# Tuning a minibinder for a green algal dynein light chain

The starting design is an 80-residue minibinder with no reliably predicted position on its target, a dynein light chain from Chlorophyta.

Target sequence: MAAAVEAASPPAAAQQQQQHGQPPDMEAFLRQAKYPLIKYTDMTAEMREEAMDVCITAVEKYPQDVEKCTQMIKDQMDKKFGAPWHVVVGRAFAYEITYELRSILYLFVGGTTGVLLWKM

Starting binder: GPIPLYARLSVRQNGRPSTLRIILDDDDEDREDNLNITDSADEDGDWSIRVKANRPAHVEILDADGEIIAEADGKDAVLN

A model of the two together, with the target as the first chain:
Amino acid sequence: MAAAVEAASPPAAAQQQQQHGQPPDMEAFLRQAKYPLIKYTDMTAEMREEAMDVCITAVEKYPQDVEKCTQMIKDQMDKKFGAPWHVVVGRAFAYEITYELRSILYLFVGGTTGVLLWKM
Amino acid sequence: GPIPLYARLSVRQNGRPSTLRIILDDDDEDREDNLNITDSADEDGDWSIRVKANRPAHVEILDADGEIIAEADGKDAVLN
């Protein structure tokens, strides 16, 4: 079901700049474009926010080293929420897994880095 | 694809905690990667993990010291 994904489509707000011409705040616009996009999660809001921060921090620290990024995410999730966590980092991918309820998060960071994590 | 995929999972091998590492190297295609990971016990209680992908993967089980104790390659890899 992709309806939620289409609700998160990129802002066509760049089109509005033809009239007043400008995005309201270039720095805010760029920050929003880099904000992670959640594809699917059943986490509570609190867990989701912490997990997102873990993913963003790891991707920012190791933008060109997917292996270290993956290991950092797993280590941090194990510490914050108790082992065992499982992590996949790559470009867009499909998955089929068995997971513990309220523990899955699939998101994109920086538009190109897909992160899937779950507990089992 | 144009970038590798890495996965790290916590598993148990013969009652010992271990790490499953899955690697799909960057190779070529613009197609979306597809990854299926399952575990099961057979009739004798022997545990295994199966990794399927839409392109060849390298799969390793690592012990606590980071040593490879099992490995397999392919689109359908099974480790015991």

Every structure and outcome here is computed, and none has been tested at the bench. Each variant builds on the working design, the best so far, and is compared with it. Residues belong to the binder unless marked as the target's.

## 1. D33V

Does D33V help or hurt? D33 lies in a loop, with no contacts to assign while the pose is uncertain.

It is predicted to help, and becomes the working design. The binder now settles, with V33 against target F93 and its backbone hydrogen-bonded to that of target A94. A nonpolar side chain probably suits the aromatic neighbour better than a carboxylate, which prefers water.

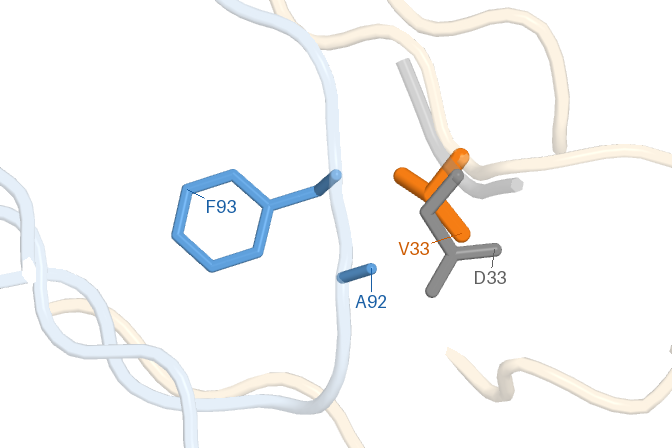
D33V beside target A92 and F93, with the old side chain gray, the new one orange and target residues blue. Only one of the repeated predictions is pictured each time, with dashes for its possible hydrogen bonds; only those that persist from model to model count as bonds in the text.

## 2. L5W

L5, in the first strand, rests on target V88 and F93. Is L5W a gain, a loss or a wash?

A large predicted loss. The binder no longer has a dependable placement, suggesting that tryptophan's double ring is too bulky for the space leucine fills.

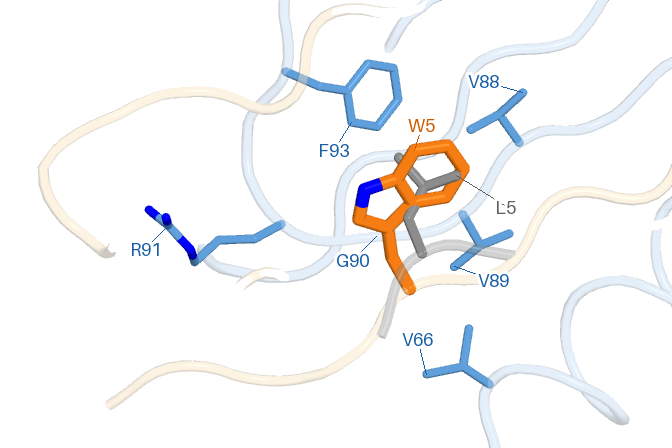
L5W among target V66, V88, V89, G90, R91 and F93.

## 3. R8F+N36S

Is R8F+N36S favourable? First-strand R8 lies against target T70 and Q71 and pairs backbones with target V87. Third-strand N36 touches and hydrogen-bonds to target E96.

Yes, the prediction is favourable, and both mutations carry forward. F8 keeps arginine's contacts and also reaches target E67 and K74, while S36 only grazes target E96. The ring plausibly fits the carbon-rich parts of these helix side chains, though neither mutation is tested alone.

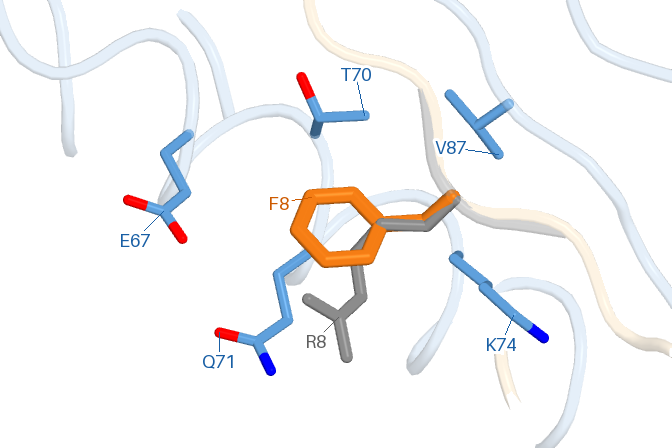
R8F with target E67, T70, Q71, K74 and V87.

## 4. R21E+V33I

Which way does R21E+V33I shift affinity? Second-strand R21 forms a salt bridge with target E67, and V33 meets target F93 and A94.

Downward, by prediction. E21 puts a negative charge near target E67, and F8 loses contact with that glutamate, although Y6 gains a hydrogen bond to it. I33 keeps valine's contacts while neighbouring E32 rearranges. Charge repulsion seems the likelier cause, but isoleucine may contribute.

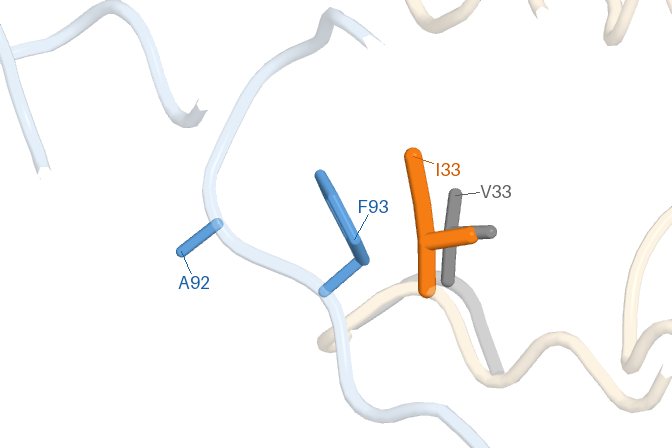
V33I next to target A92 and F93.

## 5. I3V+D39S+W47Q

What does I3V+D39S+W47Q do to binding? First-strand I3 leans on target R91, third-strand D39 touches target M120, and fourth-strand W47 has no lasting target contact.

It brings a large predicted improvement, and all three join the working design. V3 still meets target R91, while S39 and Q47 make no consistent contact. Elsewhere, L5 reaches target G90, and target R91 gains a backbone hydrogen bond with D26 and a salt bridge with E29. The binder may seat better around that arginine, but no single mutation can take the credit.

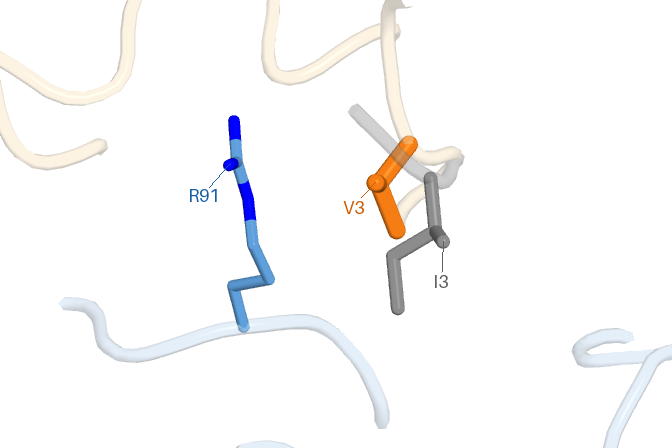
I3V near target R91, with the old binder laid onto the new pose.

## 6. L5S+V33Y+L35F

Does L5S+V33Y+L35F help or hurt? L5 covers target V88, G90 and F93, and V33 also touches that phenylalanine. Third-strand L35 sits on target V88 and pairs backbones with target A94 and E96.

It hurts badly in the prediction. S5 merely brushes the target and Y33 loses its packing on target F93, while V3 and P4 lose contacts too. F35 adds target F93 and Y95, and the backbone bonds at 33 and 35 survive. The added aromatic contact apparently cannot replace the lost nonpolar packing.

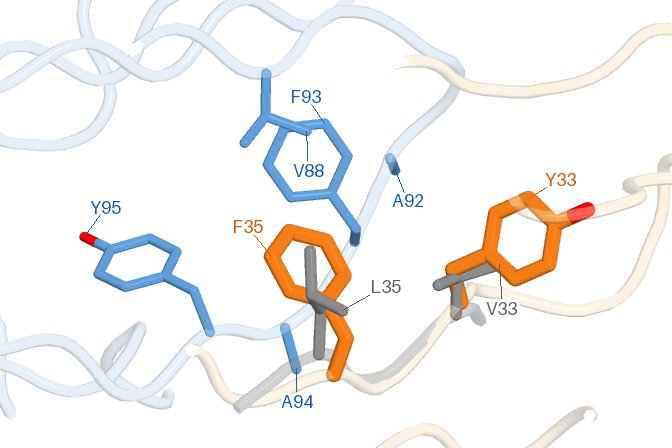
L35F and V33Y with target V88, A92, F93, A94 and Y95.

## 7. R21Q

R21 pairs its positive charge with target E67. Is R21Q a gain, a loss or a wash?

A predicted loss. Q21 hardly reaches the glutamate, and the bridge between E29 and target R91 also disappears. Glutamine is polar but neutral, so this lone mutation suggests that arginine's charge and reach matter.

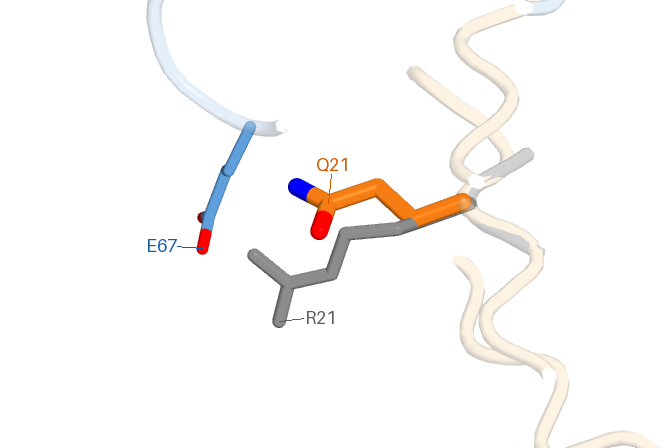
R21Q and target E67.

## 8. F8T+L35N

Would F8T+L35N be a favourable change? F8 lies across target E67, T70 and Q71, and L35 against target V88. Both also bond to the target's backbone.

No, it is computed to be strongly unfavourable, leaving the pose uncertain. Smaller, polar side chains probably strip packing from both contacting strands at once, though their effects cannot be separated.

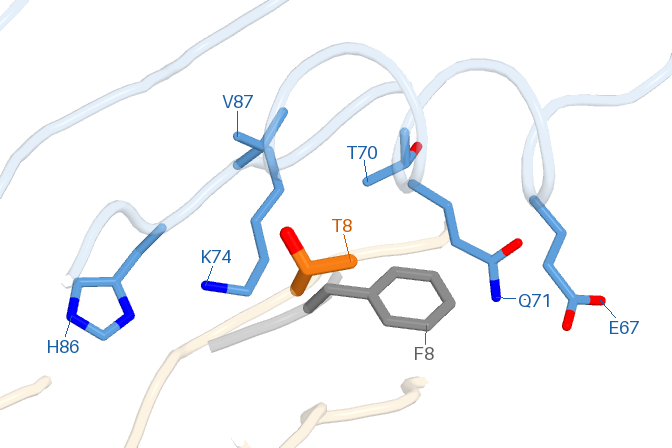
F8T among target E67, T70, Q71, K74, H86 and V87.

## 9. L5I+V33M

In which direction does L5I+V33M move affinity? Both residues touch target F93, and L5 also meets target V88 and G90.

Predicted affinity drops sharply. M33 keeps valine's contacts, but I5 retains only target F93. V3 and P4 lose packing, and D26 loses its backbone bond with target R91. Isoleucine branches closer to the backbone than leucine and may fit poorly despite its equal size, although methionine could share the blame.

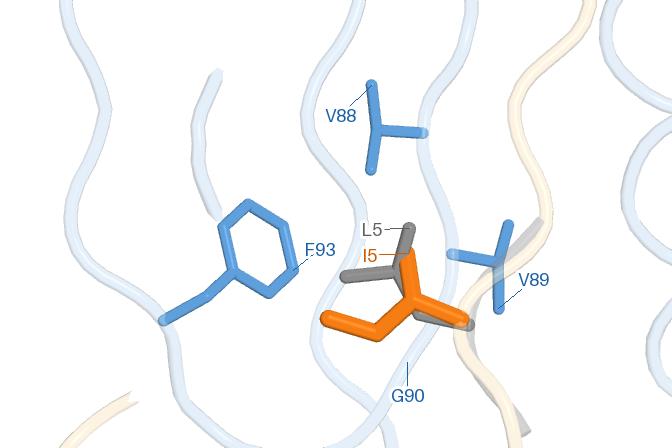
L5I beside target V88, V89, G90 and F93.

## 10. D28E+L35Y

What is the outcome of D28E+L35Y? Loop residue D28 only skims target R91, while L35 rests on target V88 and bonds to the backbone of target A94 and E96.

A large reduction in predicted binding, with no trustworthy pose. Tyrosine's bulk and hydroxyl may be hard to accommodate here, though the longer acid at 28 cannot be ruled out.

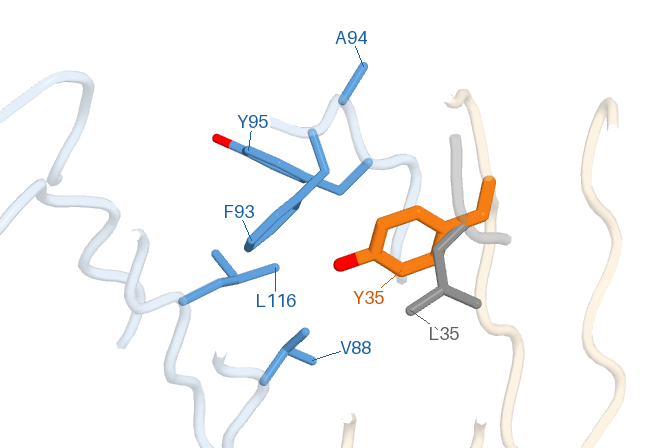
L35Y with target V88, F93, A94, Y95 and L116.

## 11. L9K+R21V+E29Q

Does L9K+R21V+E29Q help or hurt? First-strand L9 nestles against target H86 and W118. R21 and loop residue E29 form salt bridges with target E67 and R91, respectively.

It is predicted to hurt greatly. K9 instead meets target T70 and Q71, hydrogen-bonding to the latter, and pairs backbones with target V87, which hints that the strand has slipped. V21 and Q29 lose steady contact, and P4, Y6 and F8 shed packing. Lost charge pairs and lost nonpolar contact probably both count.

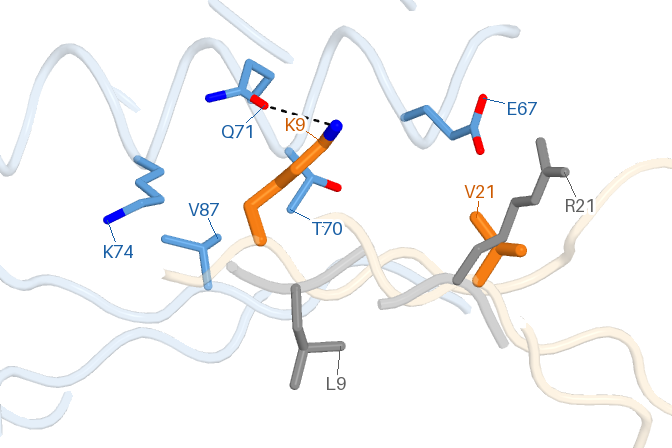
L9K and R21V with target E67, T70, Q71, K74 and V87, the old binder laid onto the new pose.

## 12. A7L+L9D+D26Y

Is A7L+L9D+D26Y a gain, a loss or a wash? First-strand A7 touches target V88, and L9 meets target H86 and W118. Second-strand D26 holds target R91 by a salt bridge and a backbone hydrogen bond.

A heavy predicted loss, with no settled placement. Crowding at 7, a charge against aromatic rings at 9 and the missing acid at 26 are all plausible causes.

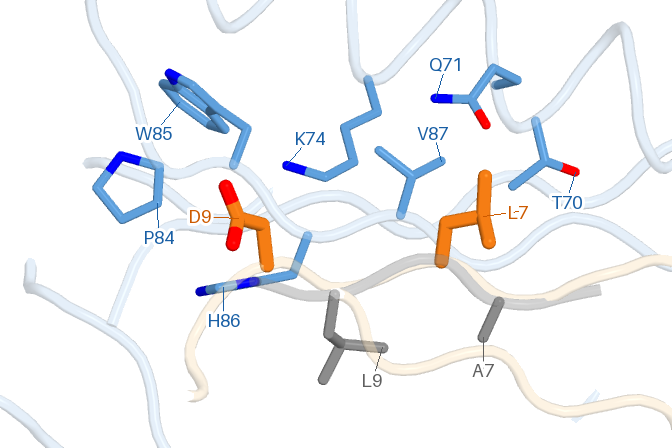
L9D and A7L with target T70, Q71, K74 and P84 through V87, the variant laid onto the earlier design's pose.

## 13. S10Q+N34I

Is S10Q+N34I favourable for binding? First-strand S10 hydrogen-bonds to target K74 and makes a backbone bond with target H86. Third-strand N34 lies on target A94.

No, the prediction is very unfavourable. Q10 keeps the backbone bond but trades target K74 for contact with target P84, while I34 still touches target A94. Y6 gains a hydrogen bond to target E67, but L5 leaves target G90 and E29 loses its salt bridge. These modest shifts do not fully explain so large a drop.

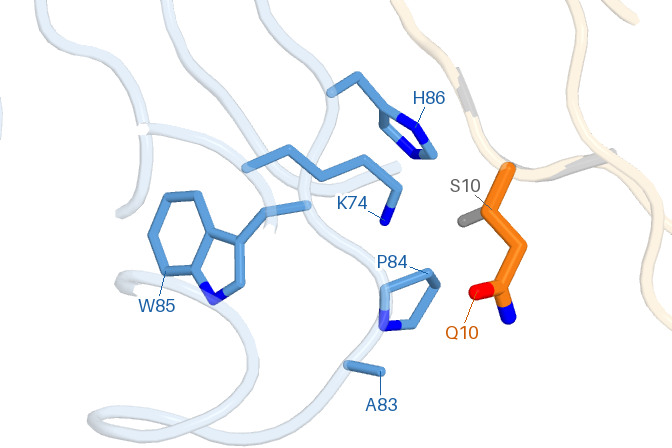
S10Q near target K74, A83, P84, W85 and H86.

## 14. A7W

The methyl group of A7 sits against target V88. Which way does A7W push affinity?

Steeply downward in the prediction, and the binder can no longer be placed reliably. Together with the variant containing A7L, this suggests little room for a large side chain here.

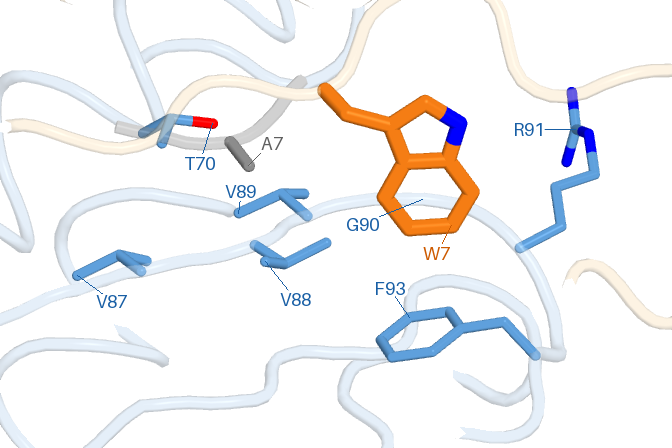
A7W among target T70, V87 through R91, and F93.

## 15. P4T+L5I+R21F

How does binding fare with P4T+L5I+R21F? First-strand P4 touches target V66, L5 spans target V88, G90 and F93, and R21 bridges to target E67.

Modelled binding is greatly reduced. T4 only grazes target V89 and G90, and I5 again keeps just target F93. F21 touches target E67 but cannot pair with its charge, while V3 and N34 lose their packing. The changes at 5 and 21 echo earlier variants, so both likely contribute.

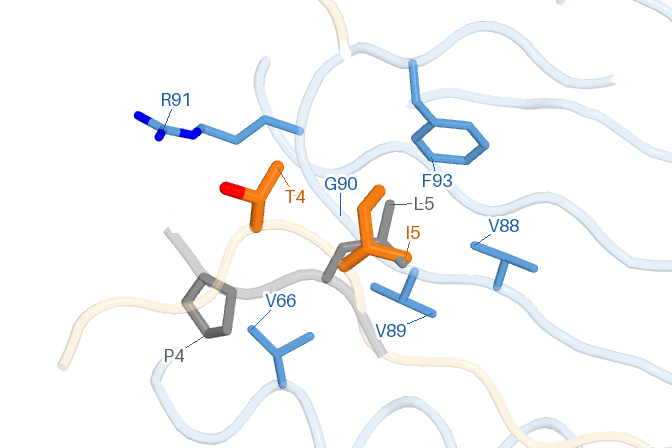
L5I and P4T with target V66, V88 through R91, and F93.

## 16. Y6R+F8S+D26E

Does Y6R+F8S+D26E help or hurt? First-strand Y6 covers target V66, E67 and T70, F8 covers target E67, T70 and Q71, and D26 holds target R91.

It is expected to hurt a lot. R6 gains a salt bridge with target E67 and S8 a hydrogen bond to target Q71, and both keep their backbone pairing. Yet neither packs against target T70, E26 scarcely meets target R91, and E29 loses its bridge. The new polar contacts seem a poor trade for the rings and the hold on that arginine.

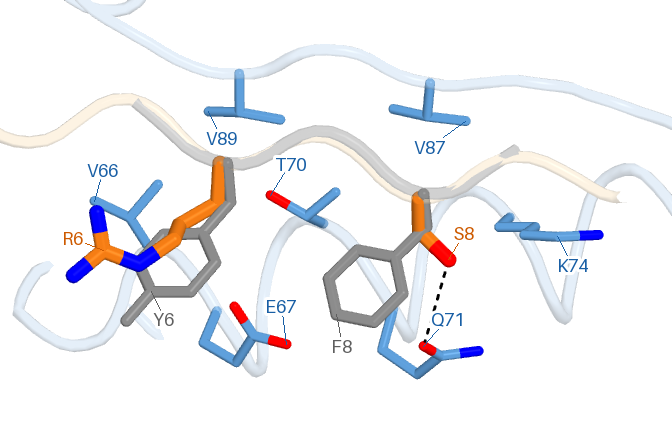
Y6R and F8S with target V66, E67, T70, Q71, K74, V87 and V89.

## What this target wants

The best design is variant 5, which carries I3V+R8F+D33V+N36S+D39S+W47Q. It ranks far above the start and has a confidently predicted interface.

Its sequence: GPVPLYAFLSVRQNGRPSTLRIILDDDDEDREVNLSITSSADEDGDQSIRVKANRPAHVEILDADGEIIAEADGKDAVLN

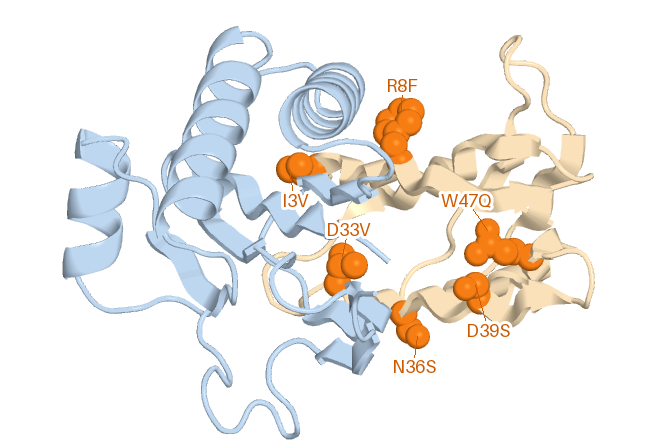
The whole final complex, target pale blue and binder pale orange, with side chains that differ from the start as orange spheres.

The predictions favor backbone pairing along two stretches: Y6 and F8 with target V89 and V87, and V33, L35 and I37 with target A94 and E96. Around these they favor closely fitted nonpolar side chains: leucine at 5 and 35, alanine at 7 and valine at 33 over the target's V88 and F93 patch, leucine at 9 by target H86 and W118, and aromatic rings at 6 and 8 against the target's helix.

Among polar contacts, they favor arginine at 21 for target E67, aspartate at 26 and glutamate at 29 for target R91, and perhaps serine at 10 for target K74. The evidence is cleanest at 5, 7, 21 and 33, where mutations are tested alone.

The predictions argue against bulky rings at 5 or 7 and against removing the positive charge at 21. More tentatively, they also discourage isoleucine at 5, aromatics at 35, and polar replacements for the interface's nonpolar side chains.